# A nanobody against a tRNA-specific adenosine deaminase

An aspartate on a loop gives this site its most distinctive feature, a negative charge near a set of aromatic and aliphatic side chains. The target is a tRNA-specific adenosine deaminase from Eubacteriales, and the binder is a 119-residue nanobody.

Target sequence: MMNKEFFMREALKEALKSYSINEVPIGCVIVKDGEIIARAHNNREQNKDPLGHAELIAIKNAAKHLGGWRLVGCDMYVTLEPCIMCSGAIMDSRIENLYIGAIDDKRGCVASYLPILKDRMIPHNVNYEYIQTISPYIIKRFFRHLRRLKKESKNKI

Starting nanobody: QVQLQESGGGLVQAGGSLRLSCAASGSITRVLRMGWYRQAPGKLRELVAAISSGGYPIYADSVKGRFTISRDNAKNTVYLQMNSLKAEDTAVYYCNAYILQGTKVNEYWGQGTQVTVSS

All structures and outcomes here came from computer prediction, and none was measured. Numbering is sequential along each chain, not an antibody scheme. Replaced residues always belong to the binder, and their contact partners to the target. Each trial was compared with the template, the best design up to that point.

## Trial 1: Leu32→Trp and Leu100→Phe

Leu32 in CDR1 rested on target Ile103, and Leu100 in CDR3 on Tyr130. Once both became aromatic, the predicted interaction weakened sharply. No reliable pose emerged, perhaps because the rings were too bulky for these spots.

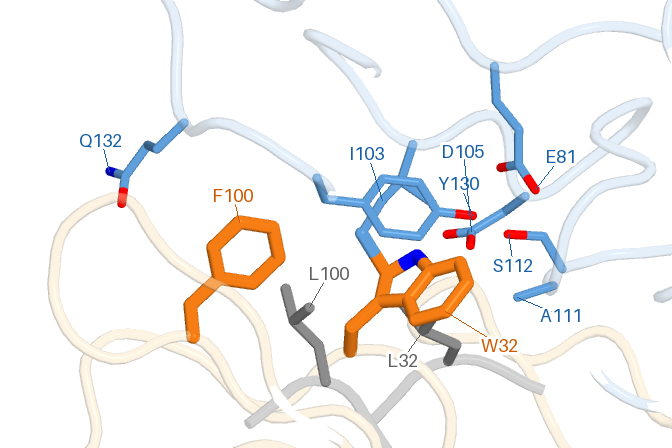
Leu32→Trp and Leu100→Phe near target Ile103 and Tyr130, with old side chains gray, new ones orange and target residues blue. Each close-up shows one of several predicted models, with close polar atoms joined by dashes; the text counts only contacts that most of the models share.

## Trial 2: Gly54→Lys and Val105→Ile

Gly54 in CDR2 only grazed target Asp105. Val105 in CDR3 lay against Ala111, Tyr128 and Tyr130, and its backbone hydrogen-bonded to Lys118. The pair stabilized the modelled complex and entered the template.

Lys54 packed on Asp105 and bonded to it through the binder's backbone. Ile105 kept the nonpolar contacts but lost the Lys118 bond. Binder Leu32 and Arg33 gained contact with Ala111, while binder Tyr56 left Tyr113. A positive charge near the aspartate or a fuller hydrophobic fit could explain the gain.

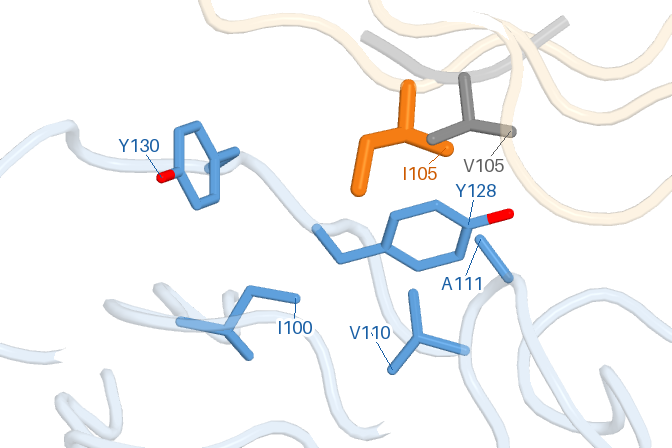
Val105→Ile beside target Ala111, Tyr128 and Tyr130.

## Trial 3: Tyr56→Trp, Ile58→Leu and Ile105→Ser

Tyr56 touched target Asp105 and Lys106, Ile58 touched Tyr113, and Ile105 covered Ala111, Tyr128 and Tyr130. These replacements were expected to weaken binding greatly. The placement became uncertain, and a small polar serine on a nonpolar patch was one plausible cause.

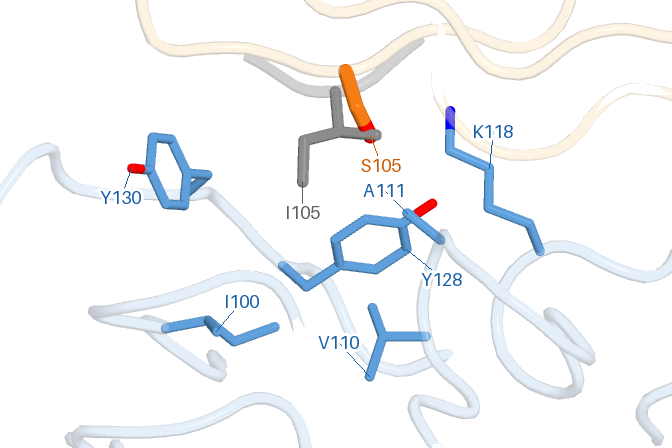
Ile105→Ser beside target Ala111, Tyr128 and Tyr130.

## Trial 4: Arg30→Gly, Arg33→Leu and Ser53→Gly

Arg30 formed a salt bridge with target Asp105, to which Ser53 hydrogen-bonded. Arg33 lay along Ala111, Ser112 and Pro115 and bonded to that loop's backbone. According to the structural model, the replacements greatly decreased binding. No dependable pose remained, possibly because so many polar groups vanished together.

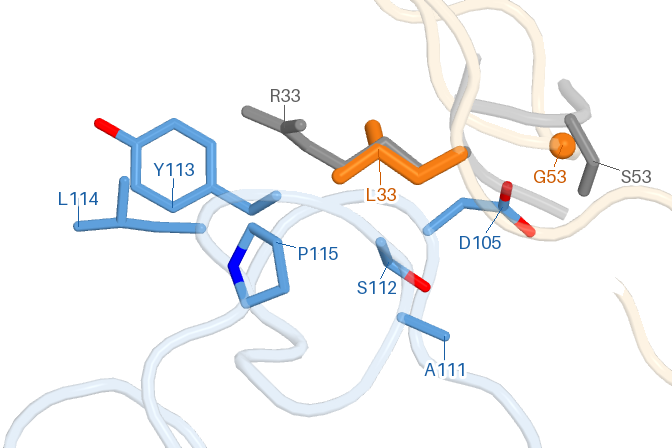
Arg33→Leu and Ser53→Gly near target Asp105 and Ser112, overlaid on the template's pose.

## Trial 5: Arg33→Gly, Ser53→Tyr and Tyr98→Met

Arg33 held the target backbone from Ala111 to Tyr113, Ser53 bonded to Asp105, and Tyr98 in CDR3 sat on Ala111 and Pro115. With all three replaced, the predicted interaction became far weaker and lacked a trustworthy pose. Glycine cannot supply arginine's reach or side-chain hydrogen bonds, which may have mattered.

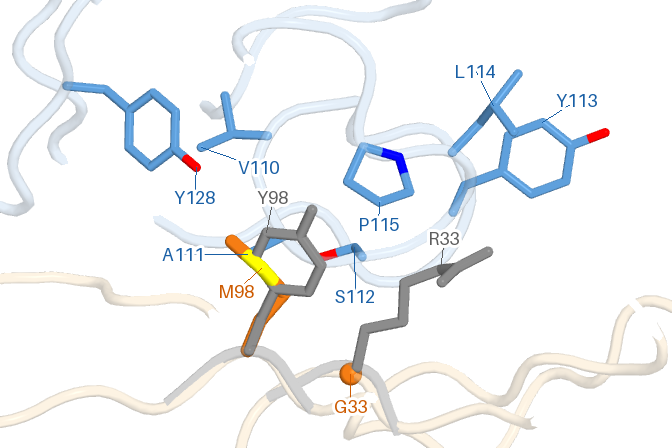
Arg33→Gly and Tyr98→Met near target Ala111 and Pro115, overlaid on the template's pose.

## Trial 6: Arg30→Leu and Ile105→Val

Arg30 paired with target Asp105, and Ile105 packed against Ala111, Tyr128 and Tyr130. The computed outcome was a heavily destabilized complex with no settled pose. Valine had been workable in the starting design, so suspicion leaned toward the loss of Arg30, though it was not tested alone.

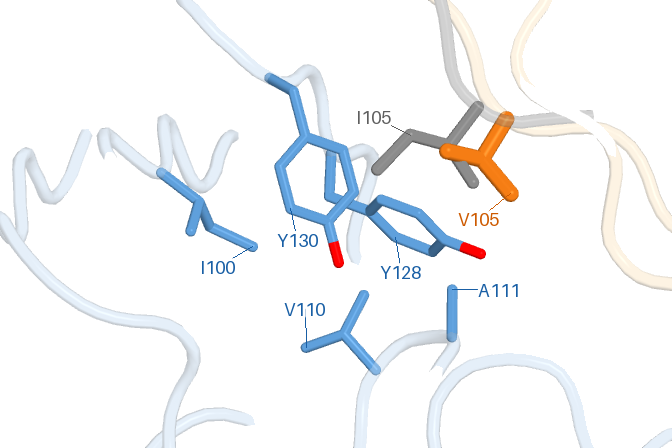
Ile105→Val beside target Ala111, Tyr128 and Tyr130.

## Trial 7: Ser52→Thr, Ile58→Asn and Tyr98→Met

Ser52 bonded to target Asp105, Ile58 leaned on Tyr113, and Tyr98 touched Ala111 and Pro115. This combination was expected to improve binding and was carried forward.

Thr52 kept the Asp105 bond and also reached Ser112 and Tyr113. Asn58 still packed on Tyr113 and added a hydrogen bond to its backbone, while Met98 extended to Lys118. Binder Tyr56 and Pro57 also engaged Tyr113, although Leu32 and Arg33 let go of Ala111. The fuller grip on Tyr113 plausibly helped. Met98 evidently could be accommodated, despite trial 5.

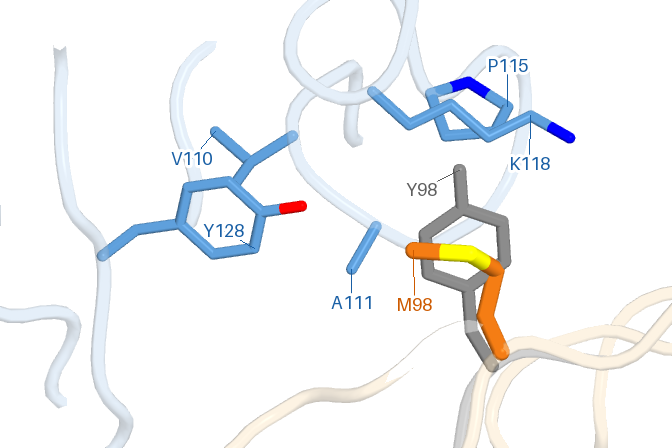
Tyr98→Met near target Ala111, Pro115 and Lys118.

## Trial 8: Lys54→Tyr and Asn58→Met

Lys54 lay against target Asp105, and Asn58 bonded to the Tyr113 backbone. The model indicated a large decrease in binding and could not place the nanobody reliably. Losing either the charge beside the aspartate or the amide's hydrogen bond may have contributed.

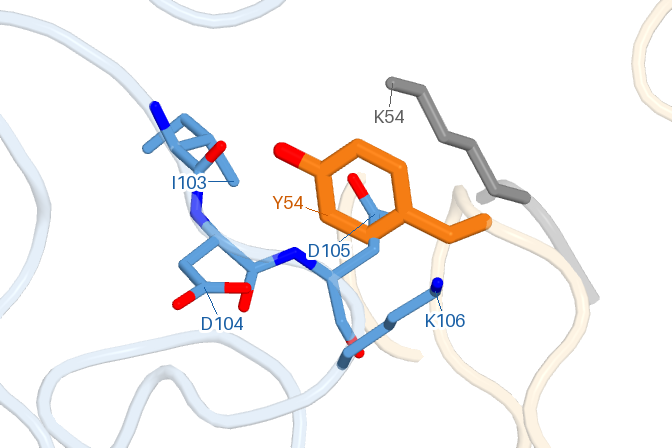
Lys54→Tyr near target Asp105 and Lys106, overlaid on the template's pose.

## Trial 9: Arg30→Tyr and Arg33→Tyr

Arg30 touched target Ile103 and paired with Asp105. Arg33 bonded to the Ser112 backbone and packed on Pro115, close to the like charge of Lys118. Once tyrosines were introduced, the predicted interaction weakened drastically, leaving no clear pose. Stiff, neutral rings were probably poor substitutes for flexible, charged arginines.

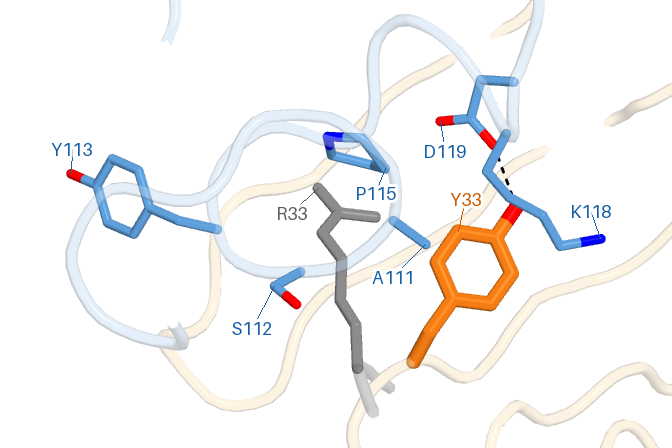
Arg33→Tyr near target Ser112, Pro115 and Lys118.

## Trial 10: Leu32→Arg and Ser53→Pro

Leu32 rested on target Ile103, while Ser53 bonded to Asp105 through both side chain and backbone. The pair severely destabilized the modelled complex, whose arrangement became uncertain. Proline has no backbone NH to donate, and arginine put a charge at a nonpolar contact, so either could have been responsible.

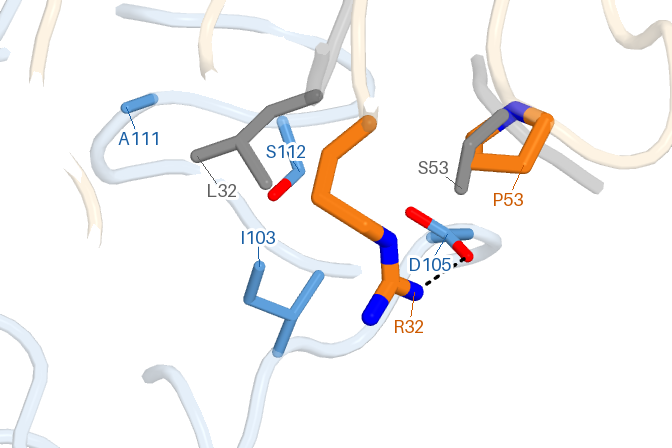
Leu32→Arg and Ser53→Pro near target Ile103 and Asp105.

## Trial 11: Arg30→Lys and Glu107→Tyr

Arg30 made a salt bridge with target Asp105, and Glu107 in CDR3 made one with Lys118. The replacements were expected to weaken binding greatly, and no convincing pose appeared. Tyrosine removed the charge complementing Lys118, a likely cost, but lysine may also have been an imperfect stand-in for arginine.

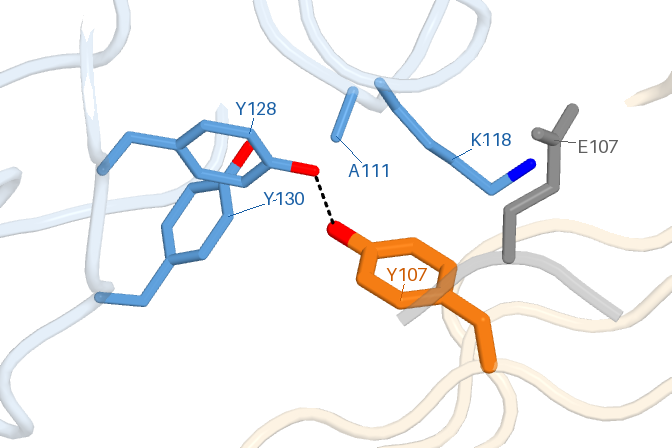
Glu107→Tyr near target Lys118 and Tyr128.

## Trial 12: Arg33→Ala and Leu100→Phe

Arg33 contacted target Ser112 and Pro115, and Leu100 touched Tyr130. According to the model, binding fell steeply, with no credible pose. Alanine was probably too short to reach along the loop, though Phe100, also present in trial 1, remained a suspect.

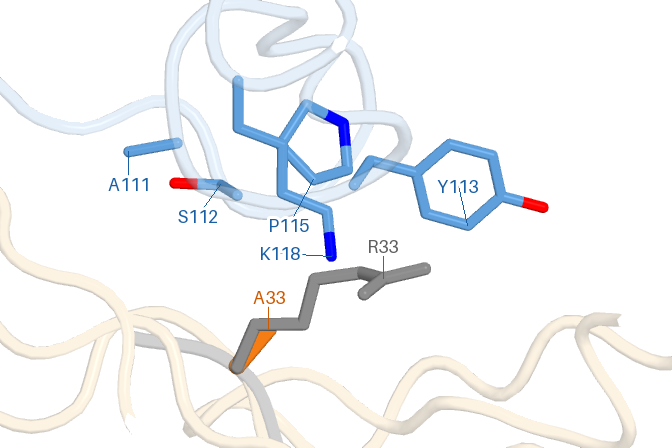
Arg33→Ala near target Ser112 and Pro115, overlaid on the template's pose.

## Trial 13: Asn96→Arg and Ile105→Gly

Asn96 only brushed target Lys118, while Ile105 packed on Ala111 and Tyr128. Once both were replaced, the predicted interaction was far weaker and its geometry unresolved. Arginine may have repelled Lys118, and glycine offered no side chain to cover the nonpolar patch.

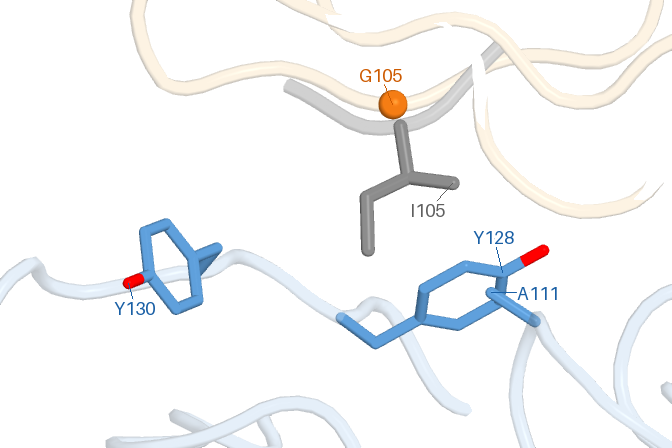
Ile105→Gly beside target Ala111, Tyr128 and Tyr130, overlaid on the template's pose.

## Trial 14: Lys54→Leu, Met98→Tyr and Ile105→Val

Lys54 contacted target Asp105, Met98 spanned Ala111, Pro115 and Lys118, and Ile105 touched Ala111 and Tyr128. The computed result was a much less stable complex without a reliable pose. Two replacements merely restored starting residues, which hinted at trouble from leucine beside the aspartate, without isolating it.

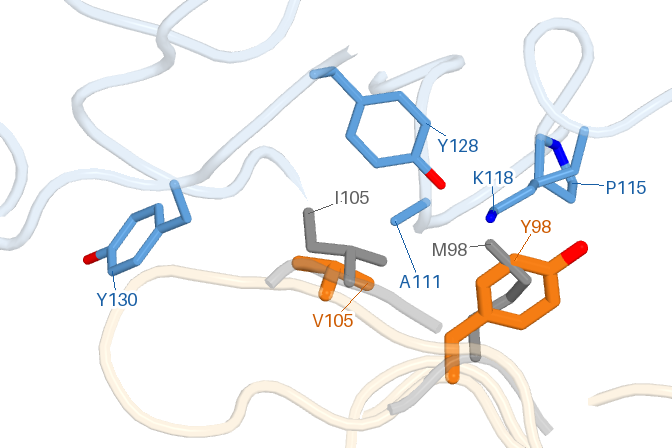
Met98→Tyr and Ile105→Val near target Ala111, Lys118 and Tyr128.

## Trial 15: Arg30→Lys and Arg33→His

Arg30 touched target Ile103 and Asp105, and Arg33 touched Ser112 and Pro115. These replacements were expected to weaken binding substantially.

Lys30 made no lasting contact despite keeping the charge. His33 preserved the Ser112 and Pro115 contacts and added a backbone bond with Ala111, while binder Pro57 lost its bond to Tyr113. The lost contacts may have contributed, but they did not readily explain so large a drop.

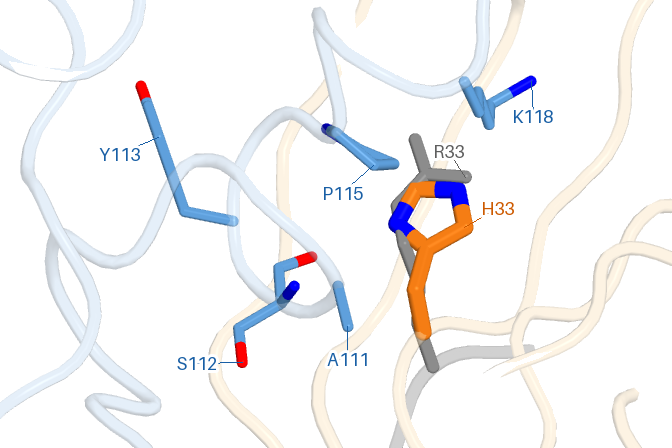
Arg33→His near target Ala111, Ser112 and Pro115.

## Trial 16: Leu32→Tyr, Lys54→Tyr and Lys104→His

Leu32 sat on target Ile103, Lys54 on Asp105, and Lys104 in CDR3 formed a salt bridge with Glu129. The model showed greatly decreased binding and no firm placement. Removing positive charges beside two acidic residues was a plausible cause, as was extra bulk at binder position 32.

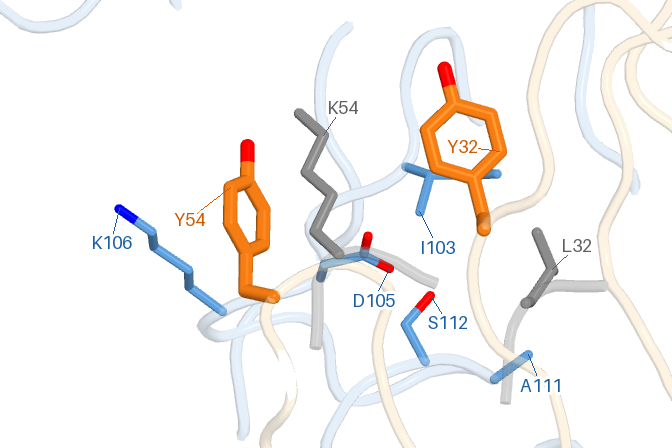
Lys54→Tyr and Leu32→Tyr near target Ile103 and Asp105.

## Trial 17: Ser53→Arg and Thr103→Arg

Ser53 hydrogen-bonded to target Asp105, and Thr103 in CDR3 paired backbone to backbone with Tyr130. Once the arginines were introduced, the predicted interaction strengthened, and both joined the template.

Arg103 kept the backbone pairing, packed on Tyr130 and reached Glu5 on a helix to form a salt bridge, despite nearby Lys4. Arg53 retained only the backbone bond to Asp105. Binder Thr52 gained a bond to that aspartate's backbone, while Arg30 lost its salt bridge, which was evidently dispensable here. The new Glu5 pairing may have driven the gain.

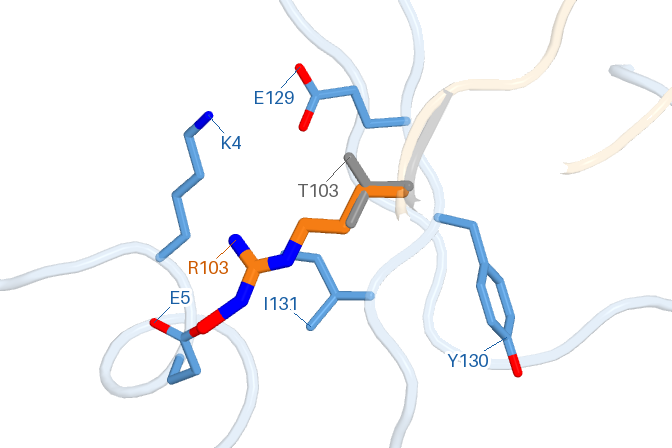
Thr103→Arg near target Lys4, Glu5 and Tyr130.

## Trial 18: Arg33→Tyr, Asn58→Leu and Ile105→Ala

Arg33 bonded to the backbone of target Ser112, Asn58 to that of Tyr113, and Ile105 covered Ala111, Tyr128 and Tyr130. The replacements strongly destabilized the predicted complex and left its pose in doubt. Leucine could not make the amide's hydrogen bond and alanine offered less nonpolar surface, but the individual costs were unknown.

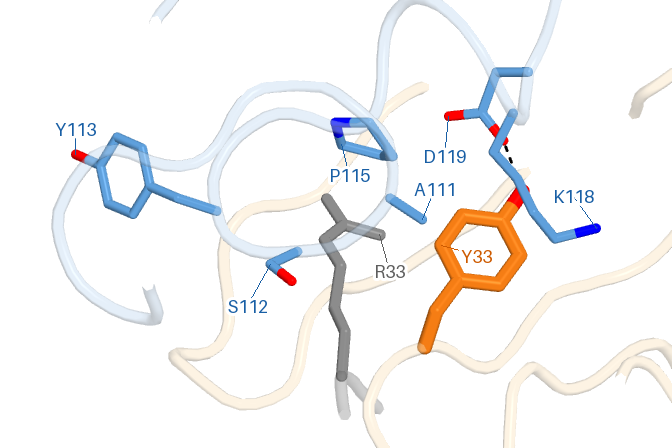
Arg33→Tyr near target Ser112, Tyr113 and Pro115.

## What this target wants

The best design came from trial 17 and carried Ser52→Thr, Ser53→Arg, Gly54→Lys, Ile58→Asn, Tyr98→Met, Thr103→Arg and Val105→Ile. Its predicted binding was far better than the start's, with moderate confidence in the interface.

Final nanobody: QVQLQESGGGLVQAGGSLRLSCAASGSITRVLRMGWYRQAPGKLRELVAAITRKGYPNYADSVKGRFTISRDNAKNTVYLQMNSLKAEDTAVYYCNAMILQGRKINEYWGQGTQVTVSS

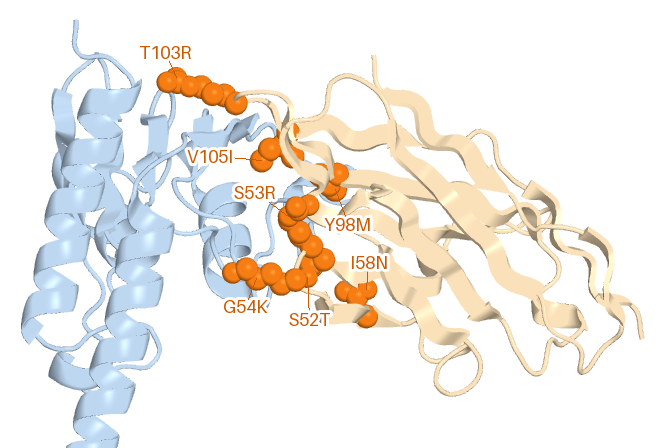
The final complex, with the target pale blue, the binder pale orange and side chains that differ from the start as orange spheres.

Because replacements always came in groups, preferences at single positions remain inferences. The predictions favor a CDR2 that surrounds target Asp105 with hydrogen bonds, from Thr52 and the backbones of the basic Arg53 and Lys54. They also favor a grip on target Tyr113, combining packing by binder Tyr56 with a hydrogen-bonding amide at 58.

In CDR3, they favor aliphatic side chains, with Ile105 over target Ala111, Tyr128 and Tyr130, Leu100 on Tyr130, and Met98 between Ala111 and Lys118. Complementary charges complete that surface: binder Arg103 with target Glu5, Lys104 with Glu129, and Glu107 with Lys118.

In CDR1, the predictions favor leucine at 32 against target Ile103 and arginine at 33 along Ser112 and Pro115. Every variant replacing binder Arg30 or Arg33 fared far worse, although Arg30 made no contact in the final model. The changes to avoid, by these predictions, are aromatic rings at binder positions 32 and 100, proline at 53, hydrophobic replacements for Lys54 or Asn58, and small side chains at 105.